# Substitutions in a Nanobody against UPF0102 Protein AUR04nite_35040

The target is UPF0102 protein AUR04nite_35040 from Micrococcaceae: MSKTEQQLLGDRGEQAATDFLRQRGYTILDRNWRCKSGELDLIVQDAVGRYIGVEVKTRSSKRYGTGFEAVNSAKYRRLQRLMILWGKSHQTYIAQVRIDVVEVYVLVQGGIVIEHLEDVRS

The starting nanobody, numbered like the target straight along the chain: EVQLVESGGGLVQPGGSLRLSCAASGSIGSILDTAWYRQAPGKGRELVAGIYGGGIIDYADSVKGRFTISRDNAKNTLYLQMNSLRPEDTAVYYCAFVLPLGPPNVYALYWGQGTLVTVSS

A model of the two together, with the target as the first chain:
Amino acid sequence: MSKTEQQLLGDRGEQAATDFLRQRGYTILDRNWRCKSGELDLIVQDAVGRYIGVEVKTRSSKRYGTGFEAVNSAKYRRLQRLMILWGKSHQTYIAQVRIDVVEVYVLVQGGIVIEHLEDVRS
Amino acid sequence: EVQLVESGGGLVQPGGSLRLSCAASGSIGSILDTAWYRQAPGKGRELVAGIYGGGIIDYADSVKGRFTISRDNAKNTLYLQMNSLRPEDTAVYYCAFVLPLGPPNVYALYWGQGTLVTVSS
Repeated sequence: MSKTEQQLLGDRGEQAATDFLRQRGYTILDRNWRCKSGELDLIVQDAVGRYIGVEVKTRSSKRYGTGFEAVNSAKYRRLQRLMILWGKSHQTYIAQVRIDVVEVYVLVQGGIVIEHLEDVRS
Repeated sequence: EVQLVESGGGLVQPGGSLRLSCAASGSIGSILDTAWYRQAPGKGRELVAGIYGGGIIDYADSVKGRFTISRDNAKNTLYLQMNSLRPEDTAVYYCAFVLPLGPPNVYALYWGQGTLVTVSS
């Protein structure tokens, strides 16, 4: 897969995750937020006002539903810190950090399958 | 193997009405969320109206009072009644369905190919 094809696949995956979360009733607060410490793919808010950092993983494989691995402990701690930093930069107190993973499977025929793991901690 | 087919678009004068339909075909289980989106030339795709889990219905501010979304679960068909149409409603209208697949936390997102609505005198 060429570098341009990989970029297009990732862009499709991010847009699909955004569309999915919006249809599931989440509000999209930010996309691809960057700071000196790293990057958050999506920051969303649920119907009760909870702030959620979302890690988006895009795959071209048909292997879904295997219970994809949660982020490892180091990645989780980094995402947790990034969420706190995002809150500070937006004058928002985040009482509890919640991290979700959205895995997007872009199928050969163009179909989209989403696996959404809520509140991954380890 | 689910296909969404929109119909009911066309050319209409300002103040007119159209009713869009979106029929889902294929092997379809329970439906979680359904929505109509639209995309005007040179613009991003925007939500028009949605029916979500729990029966919650939401409308974009720009269409409230003019558009009505409804769904016939027996026919797996989503509708959009569009009244008092304005030139700014001109767009390609797409339906979208979110369906659970068998494994927990796994969903399919389906889009239709779109139906063109043109509001012009």

Every structure and outcome below is computed by a structure prediction model; nobody has measured binding.

## p.Leu109Ile

Problem: Leu109 lies late in CDR3, the binder's longest loop. What happens when p.Leu109Ile swaps it for an isomer of the same size, branched nearer the backbone?

Solution: The design is inferior by the score, and the starting nanobody remains the best design so far. Leu109 pairs backbone to backbone with the target's Ile112. Ile109 keeps that pairing and also touches the target's Phe20, Ile112 and Ile114, while the binder's Leu32 gains a contact with the target's Arg24. The longer contact list does not explain the lower rank.

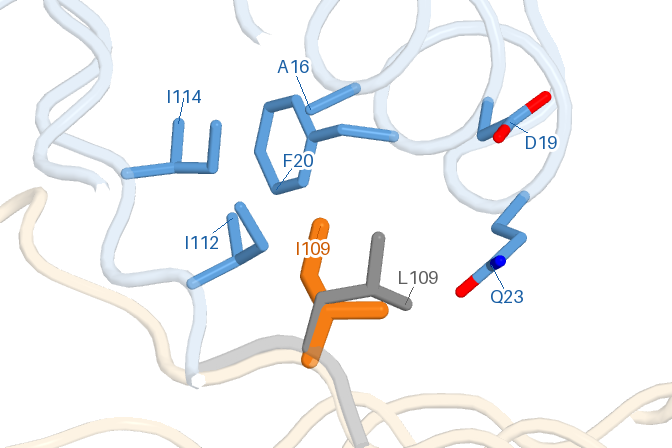
Close-up of p.Leu109Ile, with the old side chain in gray, the new one in orange and target residues including Phe20, Ile112 and Ile114 in blue. Here and below, any dashes link polar atoms that lie close in one sampled model; only those that persist from model to model count as bonds in the text.

## p.Tyr107Lys

Problem: Tyr107 sits in the middle of the same CDR3 stretch. Can a long, positively charged side chain stand in for its aromatic ring, as p.Tyr107Lys asks?

Solution: This substitution is far inferior by the score and is not kept. Tyr107 lays its ring against the target's Phe20 and pairs through its backbone with Ile114. With Lys107, the model no longer settles on a trustworthy placement of the binder, so no new contacts can be read. A likely reason is that lysine cannot replace the broad, largely nonpolar ring beside Phe20.

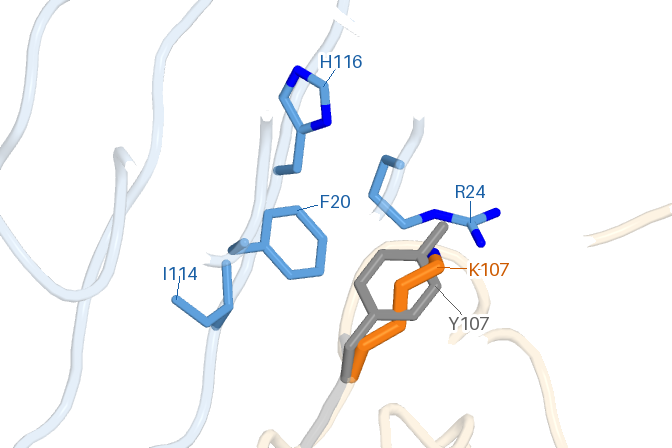
Close-up of p.Tyr107Lys, with the target's Phe20, Arg24, Ile114 and His116.

## p.Val98Asn

Problem: Val98 is near the start of CDR3. Does the interface tolerate a polar amide of similar size here, through p.Val98Asn?

Solution: The modelled interface deteriorates badly, and the starting nanobody still leads. Val98 rests against the target's Gln23. Once Asn98 replaces it, the predicted placement becomes unreliable. Perhaps this spot prefers a nonpolar side chain, since burying asparagine's polar group without a partner is costly.

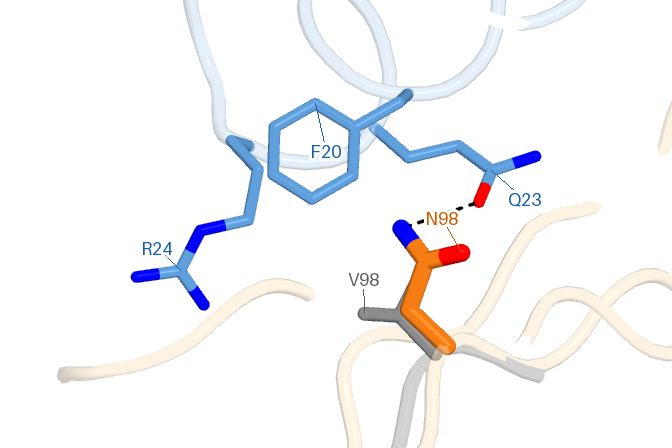
Close-up of p.Val98Asn, with the target's Phe20, Gln23 and Arg24.

## p.Pro103Lys

Problem: Pro103 is at the middle of CDR3, where its ring stiffens the loop. What does p.Pro103Lys do by bringing in a flexible, charged side chain?

Solution: The score barely distinguishes the two designs, and the substitution is not carried forward. Pro103 touches the target's Gly65, and so does Lys103. Glycine has no side chain to favor one partner strongly over the other, which may be why the exchange is nearly neutral.

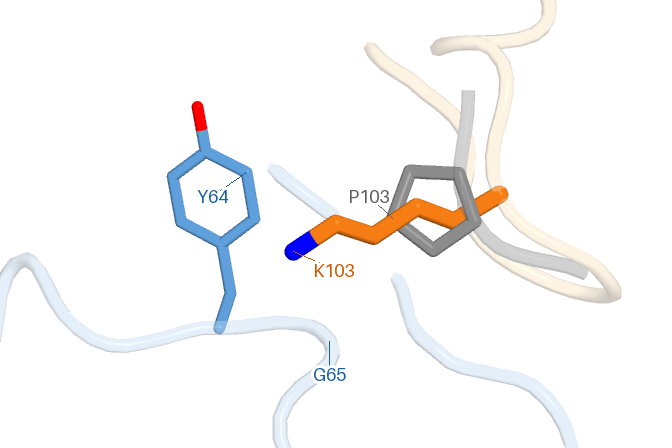
Close-up of p.Pro103Lys, with the target's Tyr64 and Gly65.

## p.Tyr52Thr

Problem: Tyr52 belongs to CDR2. Is its large ring worth having, or does the much smaller threonine of p.Tyr52Thr serve as well?

Solution: The new design is superior by the score and becomes the best design so far, so Thr52 is carried forward. Both Tyr52 and Thr52 make only a marginal contact with the target's Gln23. The gains appear elsewhere on the binder: Ala35 now rests on Gln23, the Tyr37 side chain hydrogen-bonds to the backbone of the target's Asp19, and Tyr107 hydrogen-bonds to Arg24. It may be that a smaller residue at 52 lets the neighboring loops settle closer.

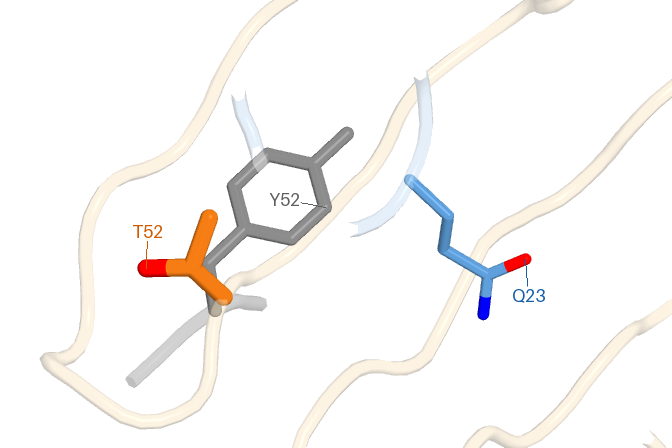
Close-up of p.Tyr52Thr, with the target's Gln23.

## p.Leu32Ser + p.Asp33Asn + p.Ala96Gln + p.Leu101Tyr

Problem: Two substitutions fall in CDR1 (32 and 33) and two in CDR3 (96 and 101). Does this more polar set improve on the best design so far?

Solution: It is far inferior by the score, and all four substitutions are dropped. Asp33 had a salt bridge with the target's Arg24 and a backbone hydrogen bond to Gln23; uncharged Asn33 only touches Gln23. Ser32 loses a slight contact with Arg24, and Gln96 loses the backbone hydrogen bond that Ala96 made to Gln23. Contacts from Ala35, Tyr37 and Val98 vanish too. Tyr101 does gain a hydrogen bond to the target's Tyr64, and Leu109 a contact with Ile114, but these do not make up the difference. With four changes at once, the blame cannot be divided.

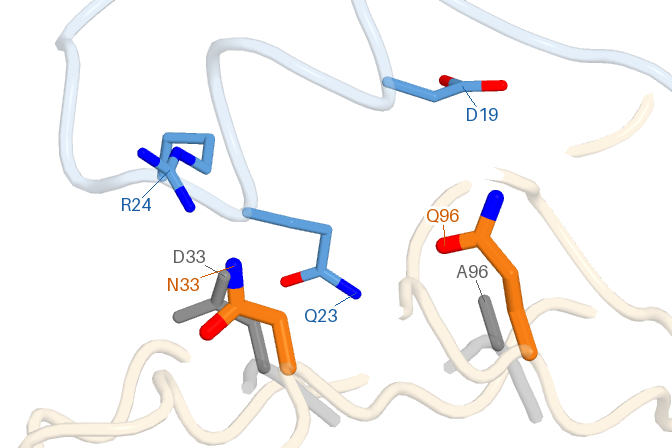
Close-up of p.Asp33Asn and p.Ala96Gln, with the target's Asp19, Gln23 and Arg24.

## p.Leu99Ile

Problem: Leu99 is in the first half of CDR3. Does moving the branch point of its side chain, by p.Leu99Ile, matter?

Solution: The modelled interface is essentially unchanged, and Leu99 stays. Neither Leu99 nor Ile99 has a lasting contact with the target. A swap between two nonpolar side chains of equal size, away from the interface, would be expected to do little.

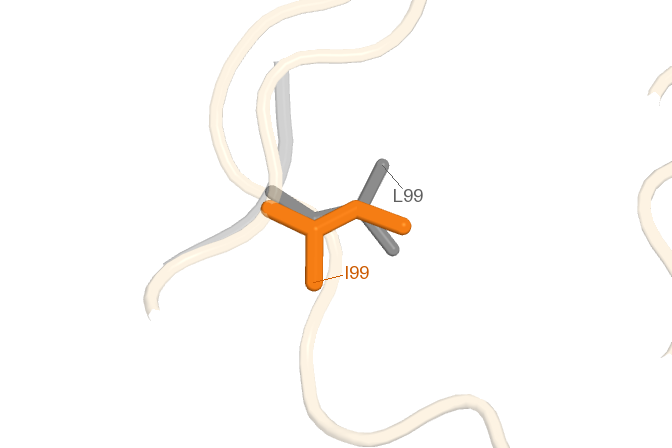
Close-up of p.Leu99Ile, with no target residue close enough to be drawn.

## p.Ala35Thr + p.Thr52His + p.Asn105Leu + p.Tyr107Leu

Problem: This design changes CDR1 at 35, CDR2 at 52 and CDR3 at 105 and 107. Can the interface absorb substitutions in all three loops?

Solution: It cannot, according to the model: the design is far inferior by the score and is set aside. In the best design so far, Ala35 rests on the target's Gln23, Asn105 pairs through its backbone with His116, and Tyr107 touches Phe20 and Arg24 while pairing with Ile114. None of this survives in a pose that can be trusted. Leu107 is nonpolar but has no aromatic ring and no hydroxyl for Arg24, which may contribute; the other three changes may matter as much.

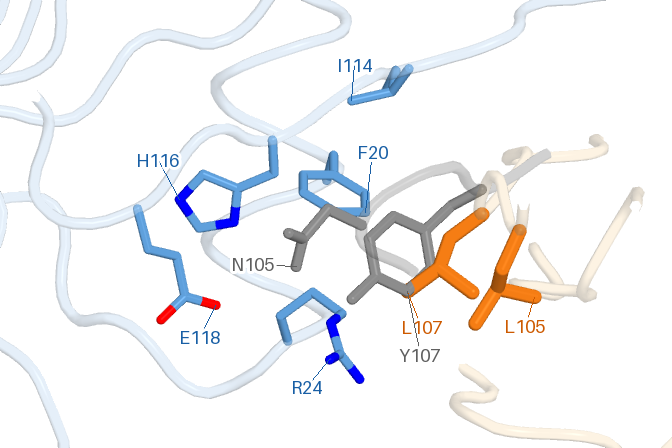
Close-up of p.Tyr107Leu and p.Asn105Leu, the variant laid onto the earlier design's pose, with target residues including Phe20, Arg24, Ile114 and His116.

## p.Leu32Lys + p.Asp33Thr + p.Thr34Val + p.Ala108Val

Problem: Three neighbors in CDR1 change together, along with Ala108 in CDR3. Does the interface gain from a new lysine, a lost aspartate and two valines?

Solution: The design is far inferior by the score, and none of the four is carried forward. Thr33 still touches the target's Gln23 but lacks both the salt bridge to Arg24 and the backbone hydrogen bond that Asp33 made. Lys32 remains only marginally near Arg24, Val34 loses a faint contact with Gln23, and Val108 merely grazes Ile112 and Val113. Ala96 also loses its backbone hydrogen bond to Gln23. Putting lysine near Arg24 while removing an aspartate is unfavorable in charge, though the grouping hides each change's share.

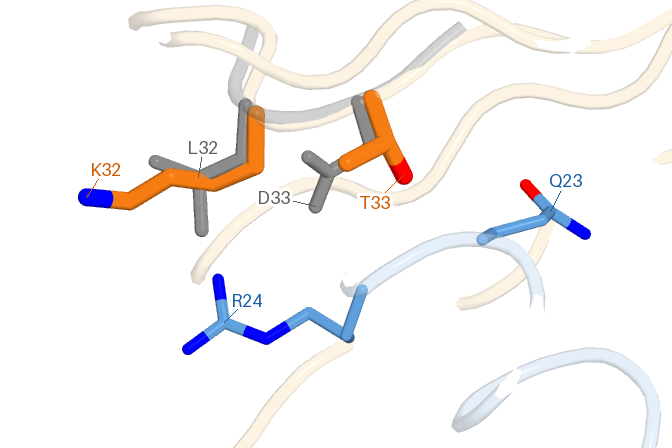
Close-up of p.Asp33Thr and p.Leu32Lys, with the target's Gln23 and Arg24.

## p.Asp33Ser

Problem: Asp33 is the charged residue in CDR1. What follows when p.Asp33Ser alone replaces it with a small, neutral hydroxyl side chain?

Solution: The modelled interface improves, and this becomes the best design so far, carrying Ser33 alongside Thr52. The salt bridge between Asp33 and the target's Arg24 is gone, as are Tyr107's contacts with that arginine. In exchange, Ser33 keeps the backbone hydrogen bond to Gln23, and its side chain adds hydrogen bonds to both the backbone and the side chain of Gln23. The small hydroxyl probably suits this polar neighbor well enough to offset the lost charge pair.

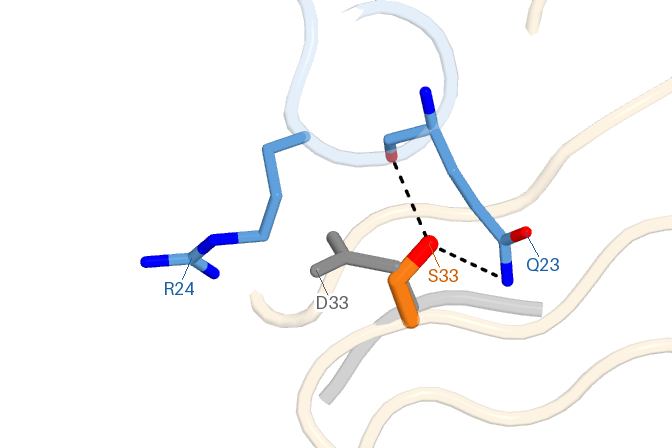
Close-up of p.Asp33Ser, with the target's Gln23 and Arg24.

## p.Leu32Lys

Problem: Leu32 sits next to the new Ser33 in CDR1. How does p.Leu32Lys fare on its own in this background?

Solution: It is inferior by the score, so Leu32 is retained. Both leucine and lysine come only marginally close to the target's Arg24. Tyr107 regains its hydrogen bond and contact with Arg24, yet the rank still falls. Two positive charges near each other tend to repel, which may explain the loss.

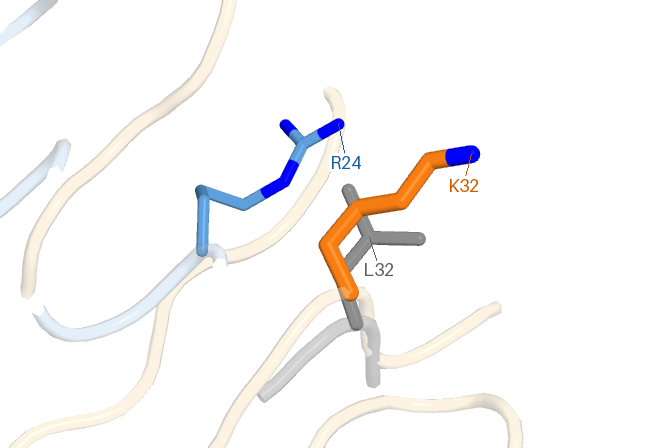
Close-up of p.Leu32Lys, with the target's Arg24.

## p.Ala35Val + p.Phe97Asp + p.Asn105Phe + p.Tyr107His

Problem: One CDR1 residue and three CDR3 residues change here. Does the interface hold with an acid at 97, a large ring at 105 and a smaller, more polar ring at 107?

Solution: The design ranks far below the best so far, which stays as it was. Before the change, Ala35 touches the target's Gln23, Phe97 lies at its edge, Asn105 pairs with His116, and Tyr107 touches Phe20 and pairs with Ile114. Afterwards the model offers no dependable placement. Any of the four could be responsible, so the result cannot be assigned to one.

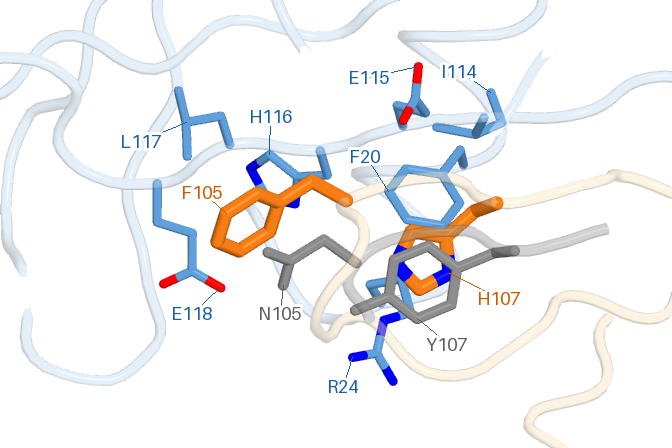
Close-up of p.Tyr107His and p.Asn105Phe, the variant laid onto the earlier design's pose, with target residues including Phe20, Ile114 and His116.

## p.Leu101Ser

Problem: Leu101 is a nonpolar residue in the middle of CDR3. Can a small polar side chain take its place, as in p.Leu101Ser?

Solution: By the score this is far inferior, and Leu101 stays. Leucine lies against the target's Tyr64 and Val113, whereas Ser101 only grazes them. In this background, serine is probably too small and polar to replace the lost nonpolar contact.

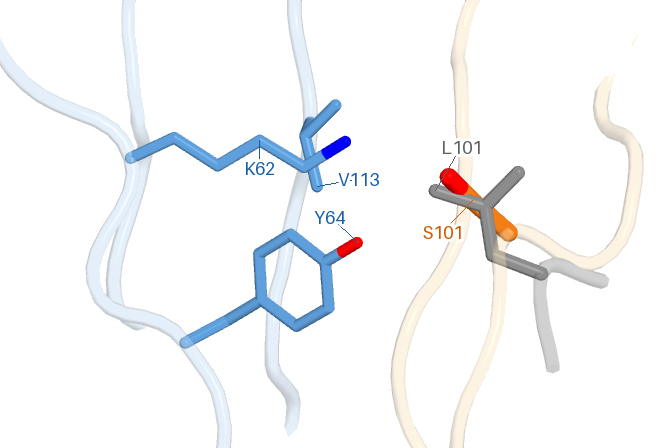
Close-up of p.Leu101Ser, with the target's Lys62, Tyr64 and Val113.

## p.Thr34Val

Problem: Thr34 is in CDR1, beside Ser33. Does its hydroxyl matter, given that p.Thr34Val removes it and keeps nearly the same shape?

Solution: The two designs are about equal, and the best design so far keeps Thr34. Threonine and valine alike make a faint contact with the target's Gln23. Their similar size, together with so slight a contact, plausibly accounts for the small effect.

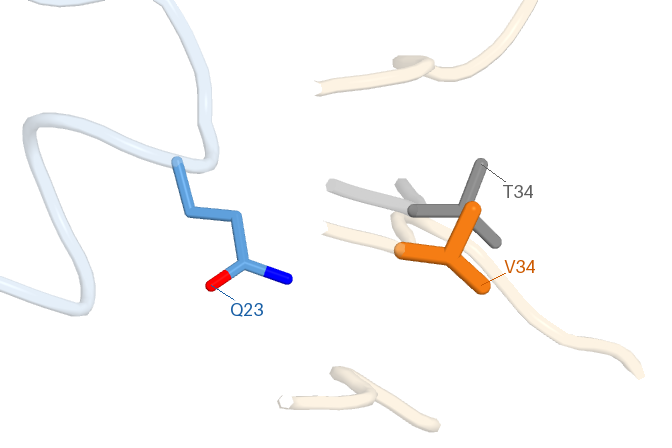
Close-up of p.Thr34Val, with the target's Gln23.

## p.Asn105Ser

Problem: Asn105 is in the second half of CDR3. Is its side chain needed, or will the shorter one of p.Asn105Ser do?

Solution: The modelled interface deteriorates, and Asn105 is kept. Ser105 preserves the backbone pairing with the target's His116, so the direct contact looks intact. What disappears is a side-chain hydrogen bond from Ser33 to the backbone of Gln23. That loss fits the lower rank, but the contacts do not show how residue 105 causes it.

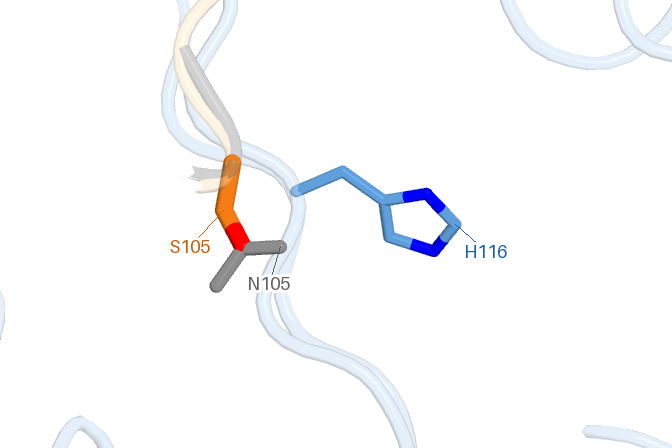
Close-up of p.Asn105Ser, with the target's His116.

## p.Ser30Arg

Problem: Ser30 is toward the start of CDR1. Does the long, positive side chain of p.Ser30Arg find a partner on the target?

Solution: The score hardly moves, and Ser30 remains. Neither residue holds a steady contact with the target. Distance from the interface is the simplest explanation for the flat result.

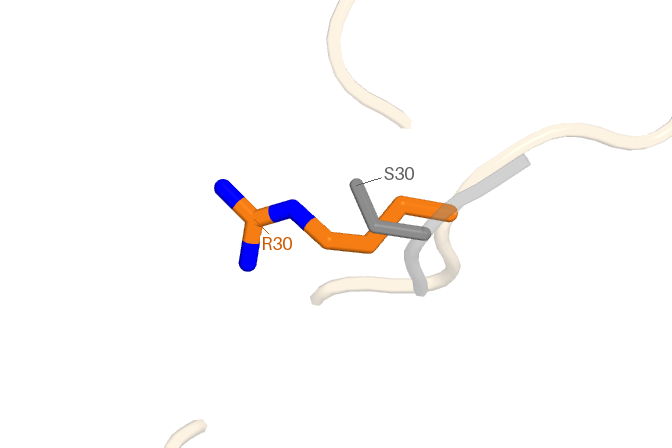
Close-up of p.Ser30Arg, with no target residue close enough to be drawn.

## p.Tyr107Asn

Problem: Back at the center of CDR3, can a compact amide replace the aromatic ring, as p.Tyr107Asn proposes?

Solution: This design is far inferior by the score, and Tyr107 stays. The binder adopts a different pose, in which Asn107 pairs through its backbone with the target's Ile112 and Ile114, hydrogen-bonds through its side chain to the backbone of Ile112, and touches Val113. The contact with Phe20 is gone. New hydrogen bonds evidently do not compensate, perhaps because asparagine offers no large nonpolar surface to Phe20.

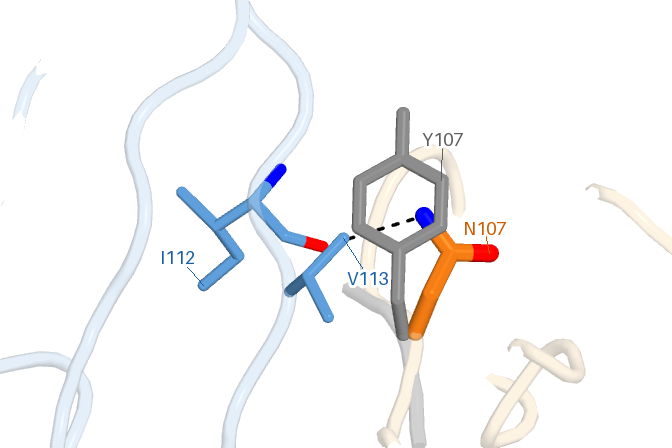
Close-up of p.Tyr107Asn, the old binder laid onto the new pose, with the target's Ile112 and Val113.

## p.Thr34Val + p.Pro100Ser + p.Leu101Ser + p.Ala108Val

Problem: One CDR1 substitution joins three in CDR3. What do they do together to the best design so far, which already carries Thr52 and Ser33?

Solution: The combination is superior by the score, and all four substitutions are carried forward. Val34 keeps its faint contact with the target's Gln23, and residue 100 is clear of the target before and after. Ser101 gives up the contacts Leu101 made with Tyr64 and Val113. Val108, which replaces an alanine that only grazed Ile112, rests on Gly111, where the binder's Tyr110 also gains a contact. Leu109 shifts its side-chain contact from Ile112 to Ile114. Valine's larger nonpolar surface may help at 108. Still, p.Thr34Val alone changes little and p.Leu101Ser alone is far inferior in this same background, so the gain belongs to the combination.

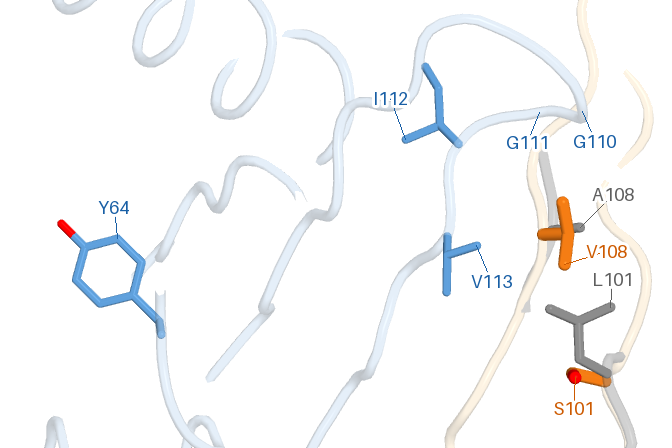
Close-up of p.Ala108Val and p.Leu101Ser, with the target's Tyr64, Gly110, Gly111, Ile112 and Val113.

## The Best Design Overall

The last design is the best overall and ranks far above the starting nanobody by the score. It carries p.Asp33Ser + p.Thr34Val + p.Tyr52Thr + p.Pro100Ser + p.Leu101Ser + p.Ala108Val.

The final sequence: EVQLVESGGGLVQPGGSLRLSCAASGSIGSILSVAWYRQAPGKGRELVAGITGGGIIDYADSVKGRFTISRDNAKNTLYLQMNSLRPEDTAVYYCAFVLSSGPPNVYVLYWGQGTLVTVSS

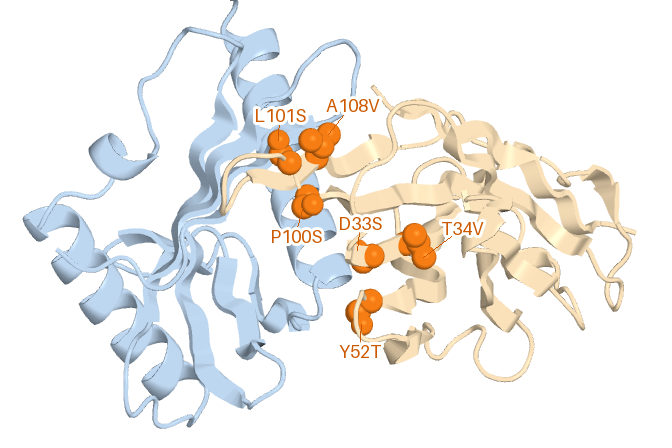
The whole final complex, with the target in pale blue, the binder in pale orange and the side chains that differ from the start as orange spheres.

## What This Target Wants from a Binder

The predictions favor a CDR3 that runs along the target's strand, with Asn105, Tyr107 and Leu109 pairing backbone to backbone with His116, Ile114 and Ile112. At 107 they favor tyrosine against Phe20: lysine and asparagine each fail badly alone, and leucine and histidine fail within groups. Asn105 and Leu109 also outrank their single replacements, serine and isoleucine, even though the pairing survives.

Around Gln23, the predictions favor a nonpolar valine at 98 and a small hydroxyl side chain at 33, where serine outranks aspartate. A small residue at 52 is preferred to tyrosine. Leucine at 32 is better than lysine, so added positive charge near Arg24 is best avoided. In the final model, Tyr37 and Arg45 also engage Asp19, the latter through a salt bridge, but neither was varied.

Position 101 calls for caution. Serine there is harmful alone yet acceptable alongside valine at 34 and 108 and serine at 100, and which partner rescues it remains unresolved. Positions 30 and 99, which do not touch the target, offer little to gain from the changes tried.